How can a small protein cover greasy helical surfaces while also satisfying the charged and polar groups among them? That is the problem posed by this target, the co-chaperone DjlA N-terminal domain-containing protein from a Patescibacteria bacterium. All structures and effects here come from comparing computer predictions, not from measurement.

Target: MDNKPKSFYNSVIKLLTVFVDLAASDDEAKTKLNNQLQEKFFTNVFSEILSDTQLDQIKKDQIKNLFDQEGEKKIEIEEALETLKKIEEILGEEYLGEKLSKEYSNFVIEIIKTIDSVLEGERKEKFKKWLAQEFS

Starting minibinder: MSRLLEFLAMFASLQQDIVREAEENGEEDIAATVKKEARRHIRIIARVLRGEISPDTDLFDLAEQ

In silico complex, binder last:
Amino acid sequence: MDNKPKSFYNSVIKLLTVFVDLAASDDEAKTKLNNQLQEKFFTNVFSEILSDTQLDQIKKDQIKNLFDQEGEKKIEIEEALETLKKIEEILGEEYLGEKLSKEYSNFVIEIIKTIDSVLEGERKEKFKKWLAQEFS
Amino acid sequence: MSRLLEFLAMFASLQQDIVREAEENGEEDIAATVKKEARRHIRIIARVLRGEISPDTDLFDLAEQ
């Protein structure tokens, strides 16, 4: 599996580089943008999971119980990985993997739309030509 | 699967594997970085569960900032 779509992976990396270079001018801005991209990605994934009517409500409740908001629990760095593991175990690796993979594809599409929306004229046409060649 | 690994490396079992391997190799800065990312993921999930951030925010809004 890992070796079959390497050209696609390389094309996605190039696309992300174009987006980051277009939207961020220095290393701090690039770091901030990467953090915002991760926030959007995981927000989309978990919002879909919580709205999924095919997912057992007991599982949704189990996840919510990990995050009691009465101010009684703070997540330390060492506990964060354990909590993520519990979420993975509750949802099941296959279900969670499917949701992550679906959002990855949607995310690429949204990045393309965003780049296309901010480019104008000749640069936009050059981007469209590059996109057709890179993702043919 | 490689493209999925870039995002999945920031989640759960894969992050634990990366931290374990980094600590075994004496790469403490890598291990600390992954642990920080895991805590950020937990905070994002908590904010989603509380309804504090919206799934409707798109990348166009990010590019405007």
């Amino acid at each position: 599996m890992d070796n079959k779509p390497k050209s696609f992976y390389n094309s996605v990396i190039k696309l992300l580089t174009v987006f980051v270079d277009l939207a961020a001018s220095d290393d701090e801005a690039k770091t901030k943008l990467n953090n915002q991209l991760q926030e959007k990605f995981f927000t989309n994934v978990f919002s879909e999971i919580l709205s999924d009517t095919q997912l057992d409500q007991i599982k949704k409740d189990q996840i919510k119980n990990l995050f009691d908001q009465e101010g009684e629990k703070k997540i330390e760095i060492e506990e964060a990985l354990e909590t993520l593991k519990k979420i993975e175990e509750i949802l099941g690796e296959e279900y969670l993997g499917e949701k992550l993979s679906k959002e990855y594809s949607n995310f690429v599409i949204e990045i393309i739309k965003t780049i296309d929306s901010v480019l104008e004229g000749e640069r936009k046409e050059k981007f469209k030509k590059w996109l057709a060649q890179e993702f043919s | 699967m490689s493209r999925l690994l870039e995002f999945l490396a920031m989640f759960a079992s894969l992050q634990q594997d990366i931290v374990r391997e980094a600590e075994e190799n004496g790469e403490e800065d890598i291990a600390a970085t992954v642990k920080k990312e895991a805590r950020r993921h937990i905070r994002i999930i908590a904010r989603v569960l509380r309804g504090e951030i919206s799934p409707d925010t798109d990348l166009f809004d990010l590019a405007e900032q």

Each design mutates the baseline, the best binder so far. Mutated residues are the binder's, and the partners they touch are the target's.

## Design 1

Q: Binder A38 touches target A80 and L81, R40 hydrogen-bonds to N35, and I45 contacts F46, F67 and I87. Real talk, is A38->E/R40->T/I45->M bad news for binding?

A: Yes, predicted binding suffers, and no reliable pose emerges. A charge against nonpolar surface or a lost hydrogen bond could be responsible.

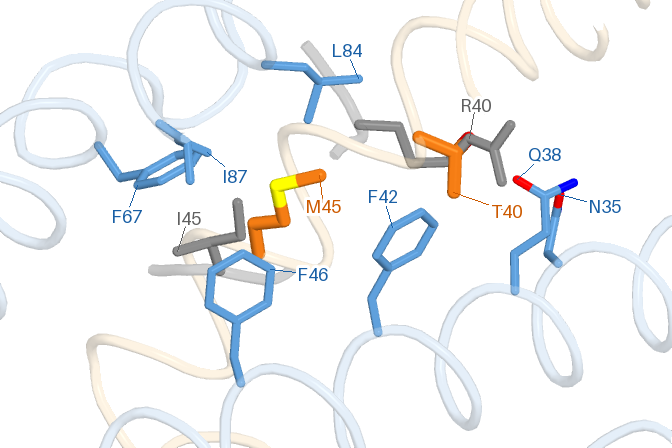
I45->M and R40->T near target N35, F46 and F67, with old side chains gray, new ones orange and target residues blue. Throughout, dashed lines are the polar contacts of just the one model drawn; the text counts only contacts that most of the models share.

## Design 2

Q: Binder K35 salt-bridges E78, A46 touches F67, I53 contacts E39 and T43, and S54 grazes T43. Could you tell me whether K35->E/A46->L/I53->L/S54->Q makes a weaker binder?

A: Yes, a weaker one is predicted, with its placement uncertain. E35 may repel target E78.

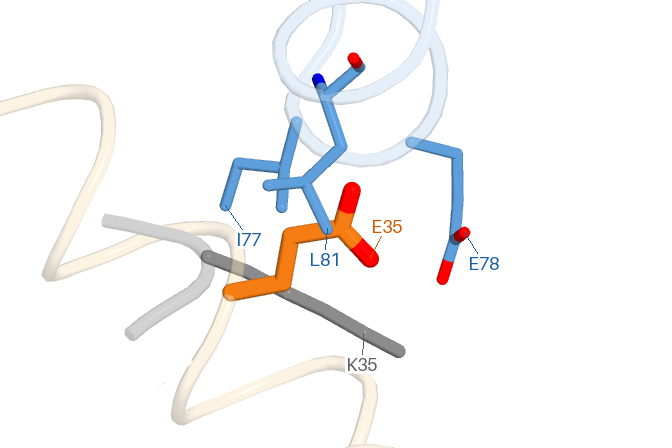
K35->E, overlaid on the earlier pose, near target I77 and E78.

## Design 3

Q: Binder R3 lacks steady partners, A38 touches A80 and L81, and H41 and Q65 hydrogen-bond to Q38 and Q36 respectively. Might R3->A/A38->L/H41->R/Q65->R be expected to bind more poorly?

A: Yes, poorer binding is expected, without a dependable pose. Both enlargements of binder A38 accompany losses, suggesting limited room, though neither is isolated.

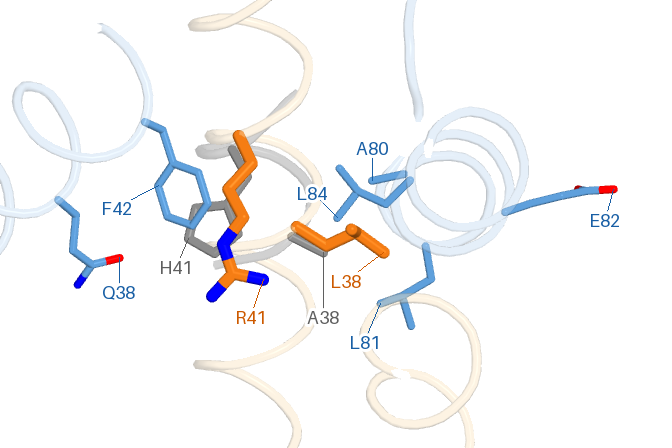
A38->L and H41->R, overlaid on the earlier pose, near target Q38, A80 and L81.

## Design 4

Q: Binder H41 contacts Q38, F42 and L84; I42 sits among F67, I75, A80, T83 and L84; A46 touches F67; P55 touches S47. How does H41->A/I42->L/A46->R/P55->R compare with the baseline?

A: It is predicted to bind more tightly and becomes the baseline. A41 retains F42, L42 keeps the same partners, and R55 only skims the target. R46 adds I75 and hydrogen-bonds to the K73 backbone, so its long reach plausibly helps.

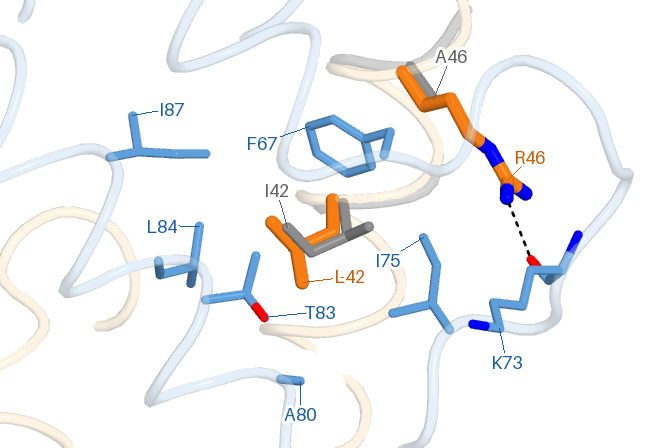
I42->L and A46->R near target F67, K73 and I75.

## Design 5

Q: Binder K36 grazes I77, and L62 rests against Q36 and K40. Is K36->G/L62->F bad news for binding?

A: No, the prediction is neutral, so the baseline stays. G36 still grazes I77, while F62 meets target F19 and A23, perhaps trading one patch for another.

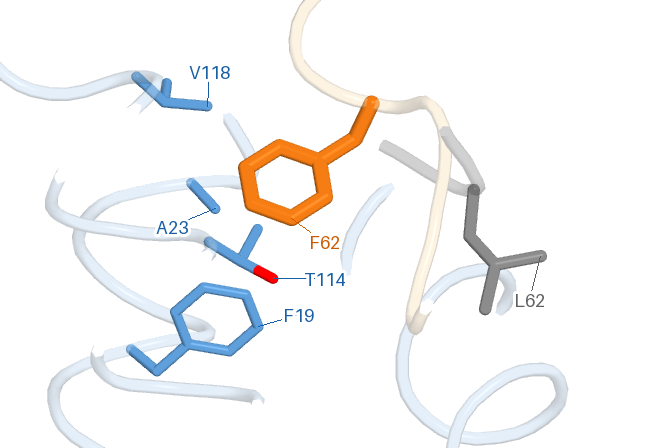
L62->F near target F19 and A23, with the old binder overlaid on the new pose.

## Design 6

Q: Binder E6 now lacks steady partners, while L42 fills the hollow between F67, I75 and L84. I wonder, does E6->L/L42->M weaken the binder?

A: Yes, it is modelled as weaker, with no trustworthy pose. The hollow may prefer branched side chains to flexible methionine, although binder L6 could also be responsible.

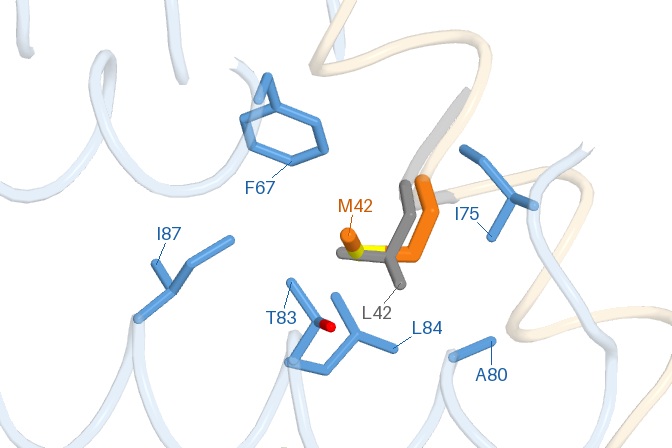
L42->M near target F67, I75 and L84.

## Design 7

Q: Binder L4 brushes Y9, and E37 brushes Q38. Might L4->I/E37->D bind more poorly?

A: No, binding should be similar, and the baseline stands. I4 skims target S101 and Y104, and D37 has no steady partner. These conservative swaps probably have little contact to lose.

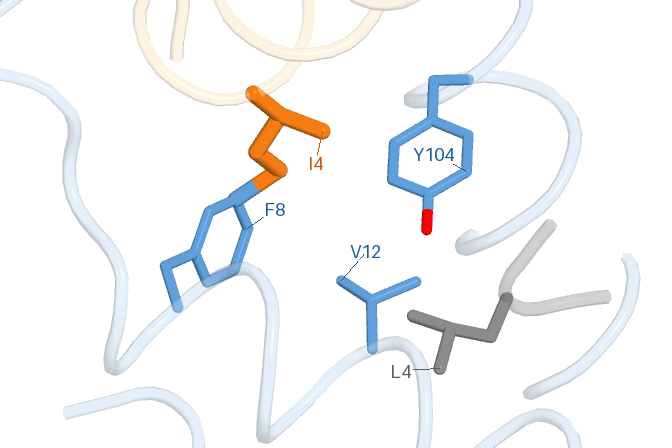
L4->I near target V12 and Y104, with the old binder overlaid on the new pose.

## Design 8

Q: Binder E6 has no steady contact, and F7 leans on Y9. How does E6->R/F7->A compare with the baseline?

A: It is predicted to bind about equally and is not kept. Neither new residue holds a contact, suggesting that the aromatic pairing contributes little at this stage.

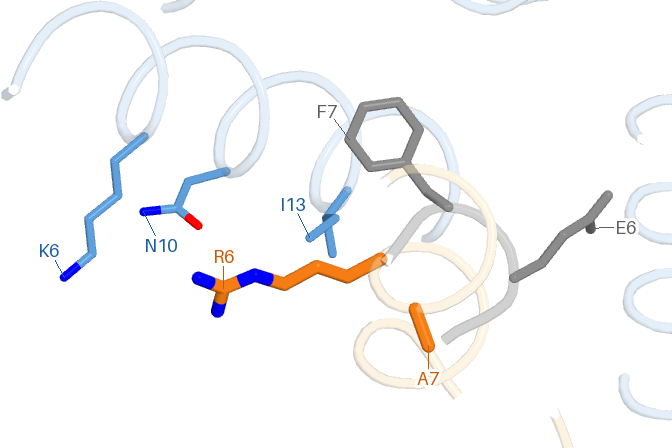
E6->R and F7->A near target N10 and I13, with the old binder overlaid on the new pose.

## Design 9

Q: Binder Q15 lies against L81, and E37 brushes Q38. Real talk, is Q15->D/E37->S bad news?

A: No, good news: predicted binding rises, giving a new baseline. S37 hydrogen-bonds to target Q38 through side chain and backbone, while D15 grazes N35. Small serine may allow a closer approach than glutamate or aspartate. The pose also shifts, bringing binder S2 to target E88, so credit is uncertain.

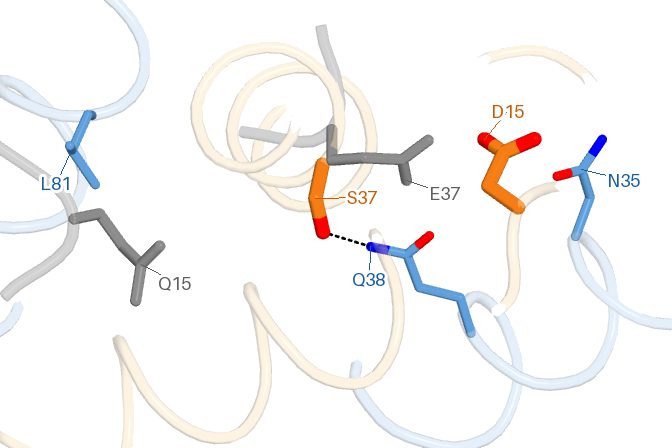
E37->S and Q15->D near target N35, Q38 and L81.

## Design 10

Q: Binder L8 touches L84, D17 skims T31, and A63 lacks steady partners. Could you tell me whether L8->V/D17->L/A63->D weakens the binder?

A: It is predicted to be stronger, in fact, and is carried forward. V8 touches both F42 and L84, L17 brushes I13 and T17, and D63 stays free. Binder L4 gains target F42 and L100, so the shorter valine may let the first helix settle into this hydrophobic surface.

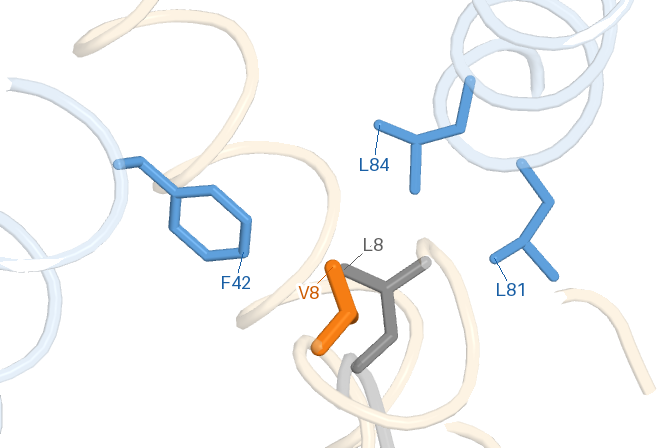
L8->V near target F42 and L84.

## Design 11

Q: Binder L14 contacts L16, T17 and N34, while I18 contacts D27 and K30. Might L14->A/I18->A be expected to bind more poorly?

A: No, it should bind better, and it becomes the baseline. A14 keeps L16, and A18 disengages. Binder D15 and Q16 gain hydrogen bonds to target T31 and D21 respectively. Removing greasy bulk from a largely polar area may let these partners meet.

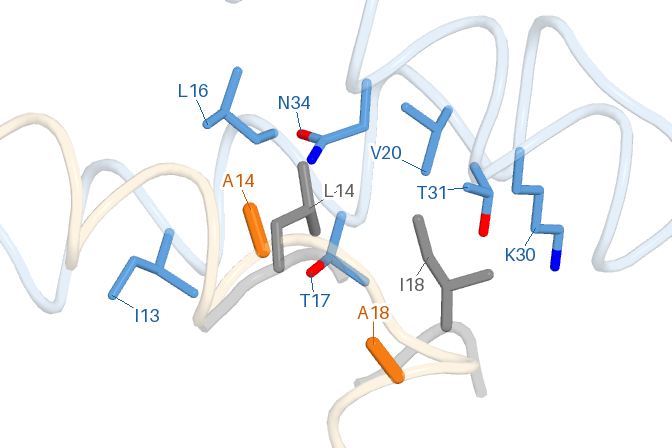
L14->A and I18->A near target L16, T17, K30 and N34.

## Design 12

Q: Binder R3 hydrogen-bonds to S101, N25 lacks steady partners, and A32 grazes I77. How does R3->L/N25->H/A32->E compare with the baseline?

A: It is predicted to bind more weakly. L3 exchanges the hydrogen bond for contact with G97 and L100, while H25 and E32 add nothing. Binder L4 and V8 lose target I87 and L84 respectively, which may explain the decline.

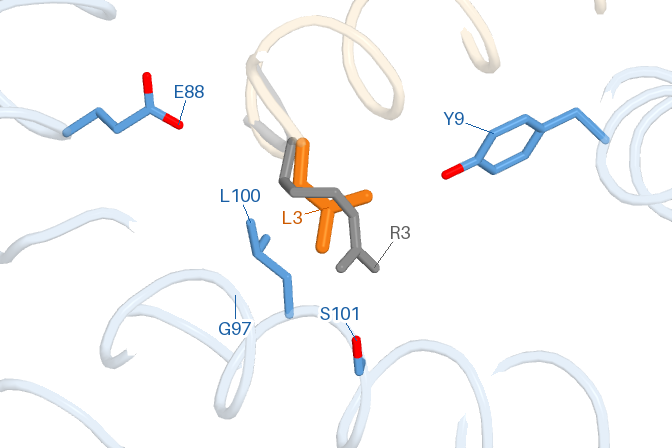
R3->L near target G97, L100 and S101.

## Design 13

Q: Binder R3 bonds to S101, E21 has no steady contact, and L59 rests on E39 and K40. Is R3->L/E21->A/L59->I bad news?

A: Yes, predicted binding suffers. L3 again meets G97 and L100, A21 stays free, and I59 keeps only K40. The same I87 and L84 contacts vanish, again suggesting a less well seated first helix.

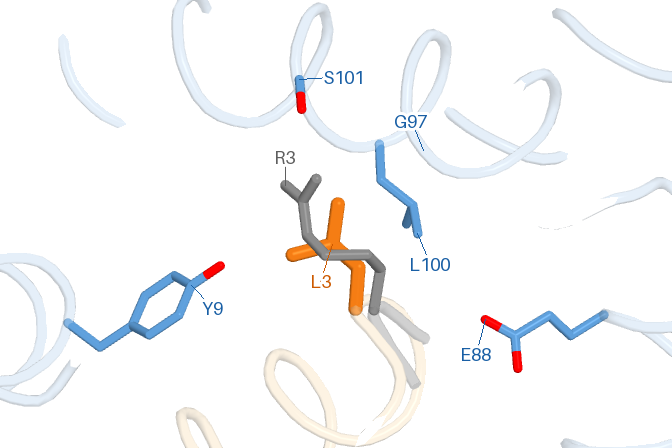
R3->L beside target G97, L100 and S101.

## Design 14

Q: Binder Q16 hydrogen-bonds to D21, K36 touches I77, L49 contacts L50, I63, K64 and F67, and L59 touches E39 and K40. I wonder, does Q16->P/K36->G/L49->K/L59->F make a weaker binder?

A: Yes, in the prediction. P16 trades its hydrogen bond for contact with D27 and K30, G36 disengages, and F59 adds T43. K49 loses L50 and I63, and its charge probably suits this greasy patch beside target K64 poorly.

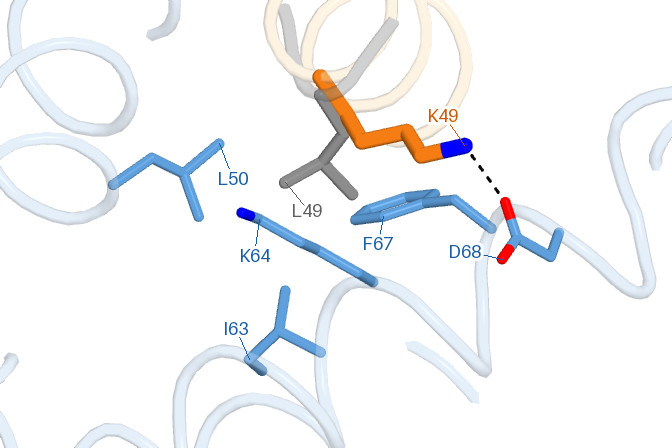
L49->K near target L50, I63, K64 and F67.

## Design 15

Q: Binder R3 bonds to S101, L5 brushes L81, M10 touches V12 and I13, and R40 hydrogen-bonds to N35. Might R3->K/L5->E/M10->Y/R40->V bind more poorly?

A: Yes, poorer binding is expected. K3 moves to E88 and E93, E5 meets L81, Y10 touches Y9 and I13, and V40 only grazes Q38. Losing the N35 bond and placing a charge against leucine are plausible costs.

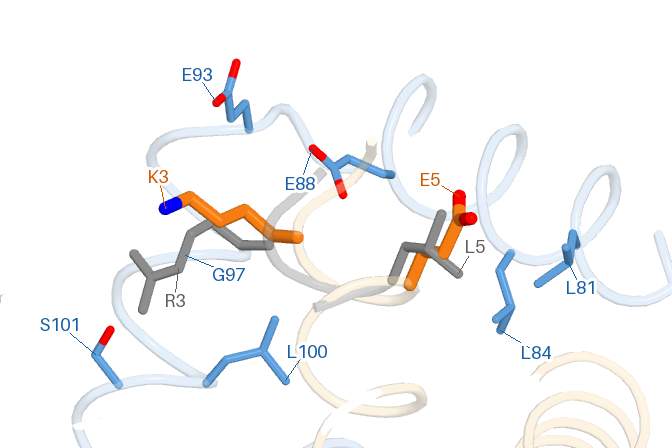
R3->K and L5->E near target L81, E88 and E93.

## Design 16

Q: Binder R3 bonds to S101, and A31 lacks steady partners. How does R3->L/A31->Q compare with the baseline?

A: Predicted binding is about the same, so the baseline stays. L3 touches E88 and E93, with a backbone hydrogen bond to E88, and Q31 remains free. The S101 bond therefore seems replaceable, and R3->L alone may not explain the earlier losses.

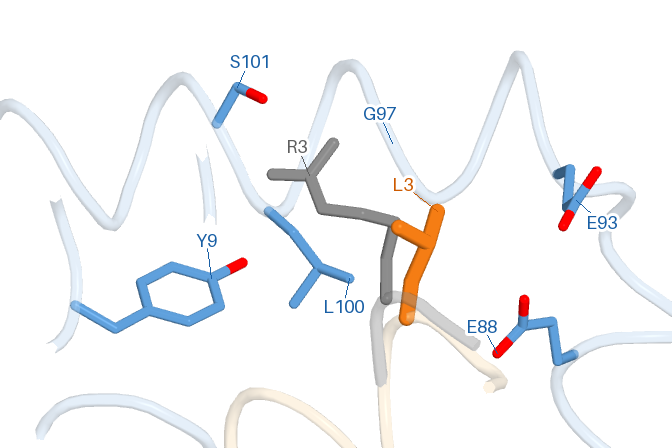
R3->L near target E88, E93 and S101.

## Design 17

Q: Binder R3, E6 and D15 hydrogen-bond to S101, Y9 and T31 respectively, while L59 touches E39 and K40. Real talk, is R3->A/E6->R/D15->P/L59->Y bad news?

A: Yes, predicted binding falls sharply. A3 makes only glancing contacts, R6 keeps Y9, and P15 meets N34. Y59 reaches F41 and F107 and hydrogen-bonds to E103. Yet the T31 bond disappears, as does binder Q16's bond to target D21, so proline may disrupt this polar stretch.

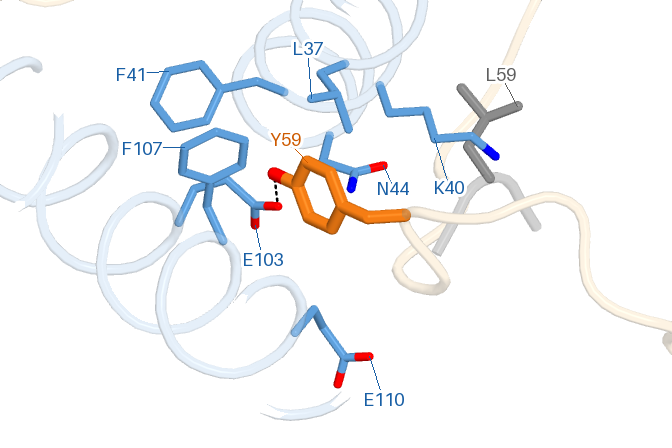
L59->Y near target F41, E103 and F107, with the old binder overlaid on the new pose.

## What the target wants

Design 11 is the overall best, combining the mutations of designs 4, 9, 10 and 11. It is predicted to bind far better than the start, with a confidently modelled interface.

Best sequence: MSRLLEFVAMFASADQLAVREAEENGEEDIAATVKKSARRALRIIRRVLRGEISRDTDLFDLDEQ

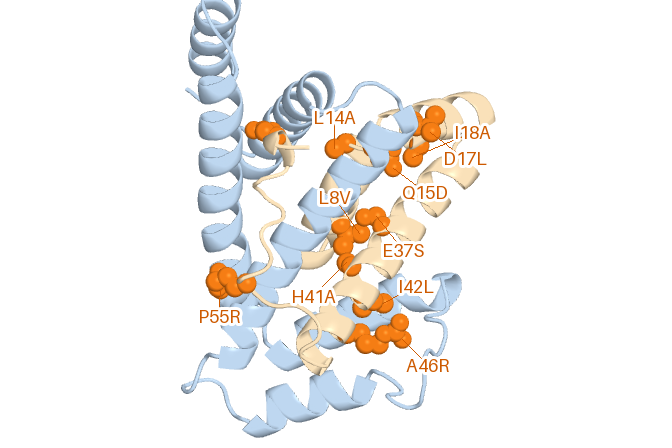
The final complex, with the target pale blue, the binder pale orange and changed side chains as orange spheres.

The predictions favor two hydrophobic faces. Binder L4, F7, V8 and F11 cover the target surface around F41, F42, L84 and L100. Binder L42, I45, V48 and L49, all branched and aliphatic, cover the region around target F46, F67 and I75.

Around these, they favor matched polar partners: binder D15 with target T31, Q16 with D21, S37 with Q38, R40 with N35, and R46 with the K73 backbone. Binder K35 and R47 supply positive charge for target E78 and E39. Small side chains suit binder positions 14, 18, 38 and 41.

The predictions discourage bulk at binder 38, negative charge at 35, lysine at 49, proline at 15 or 16, and replacing R40 or L59. Because mutations always come in groups, each preference remains an inference.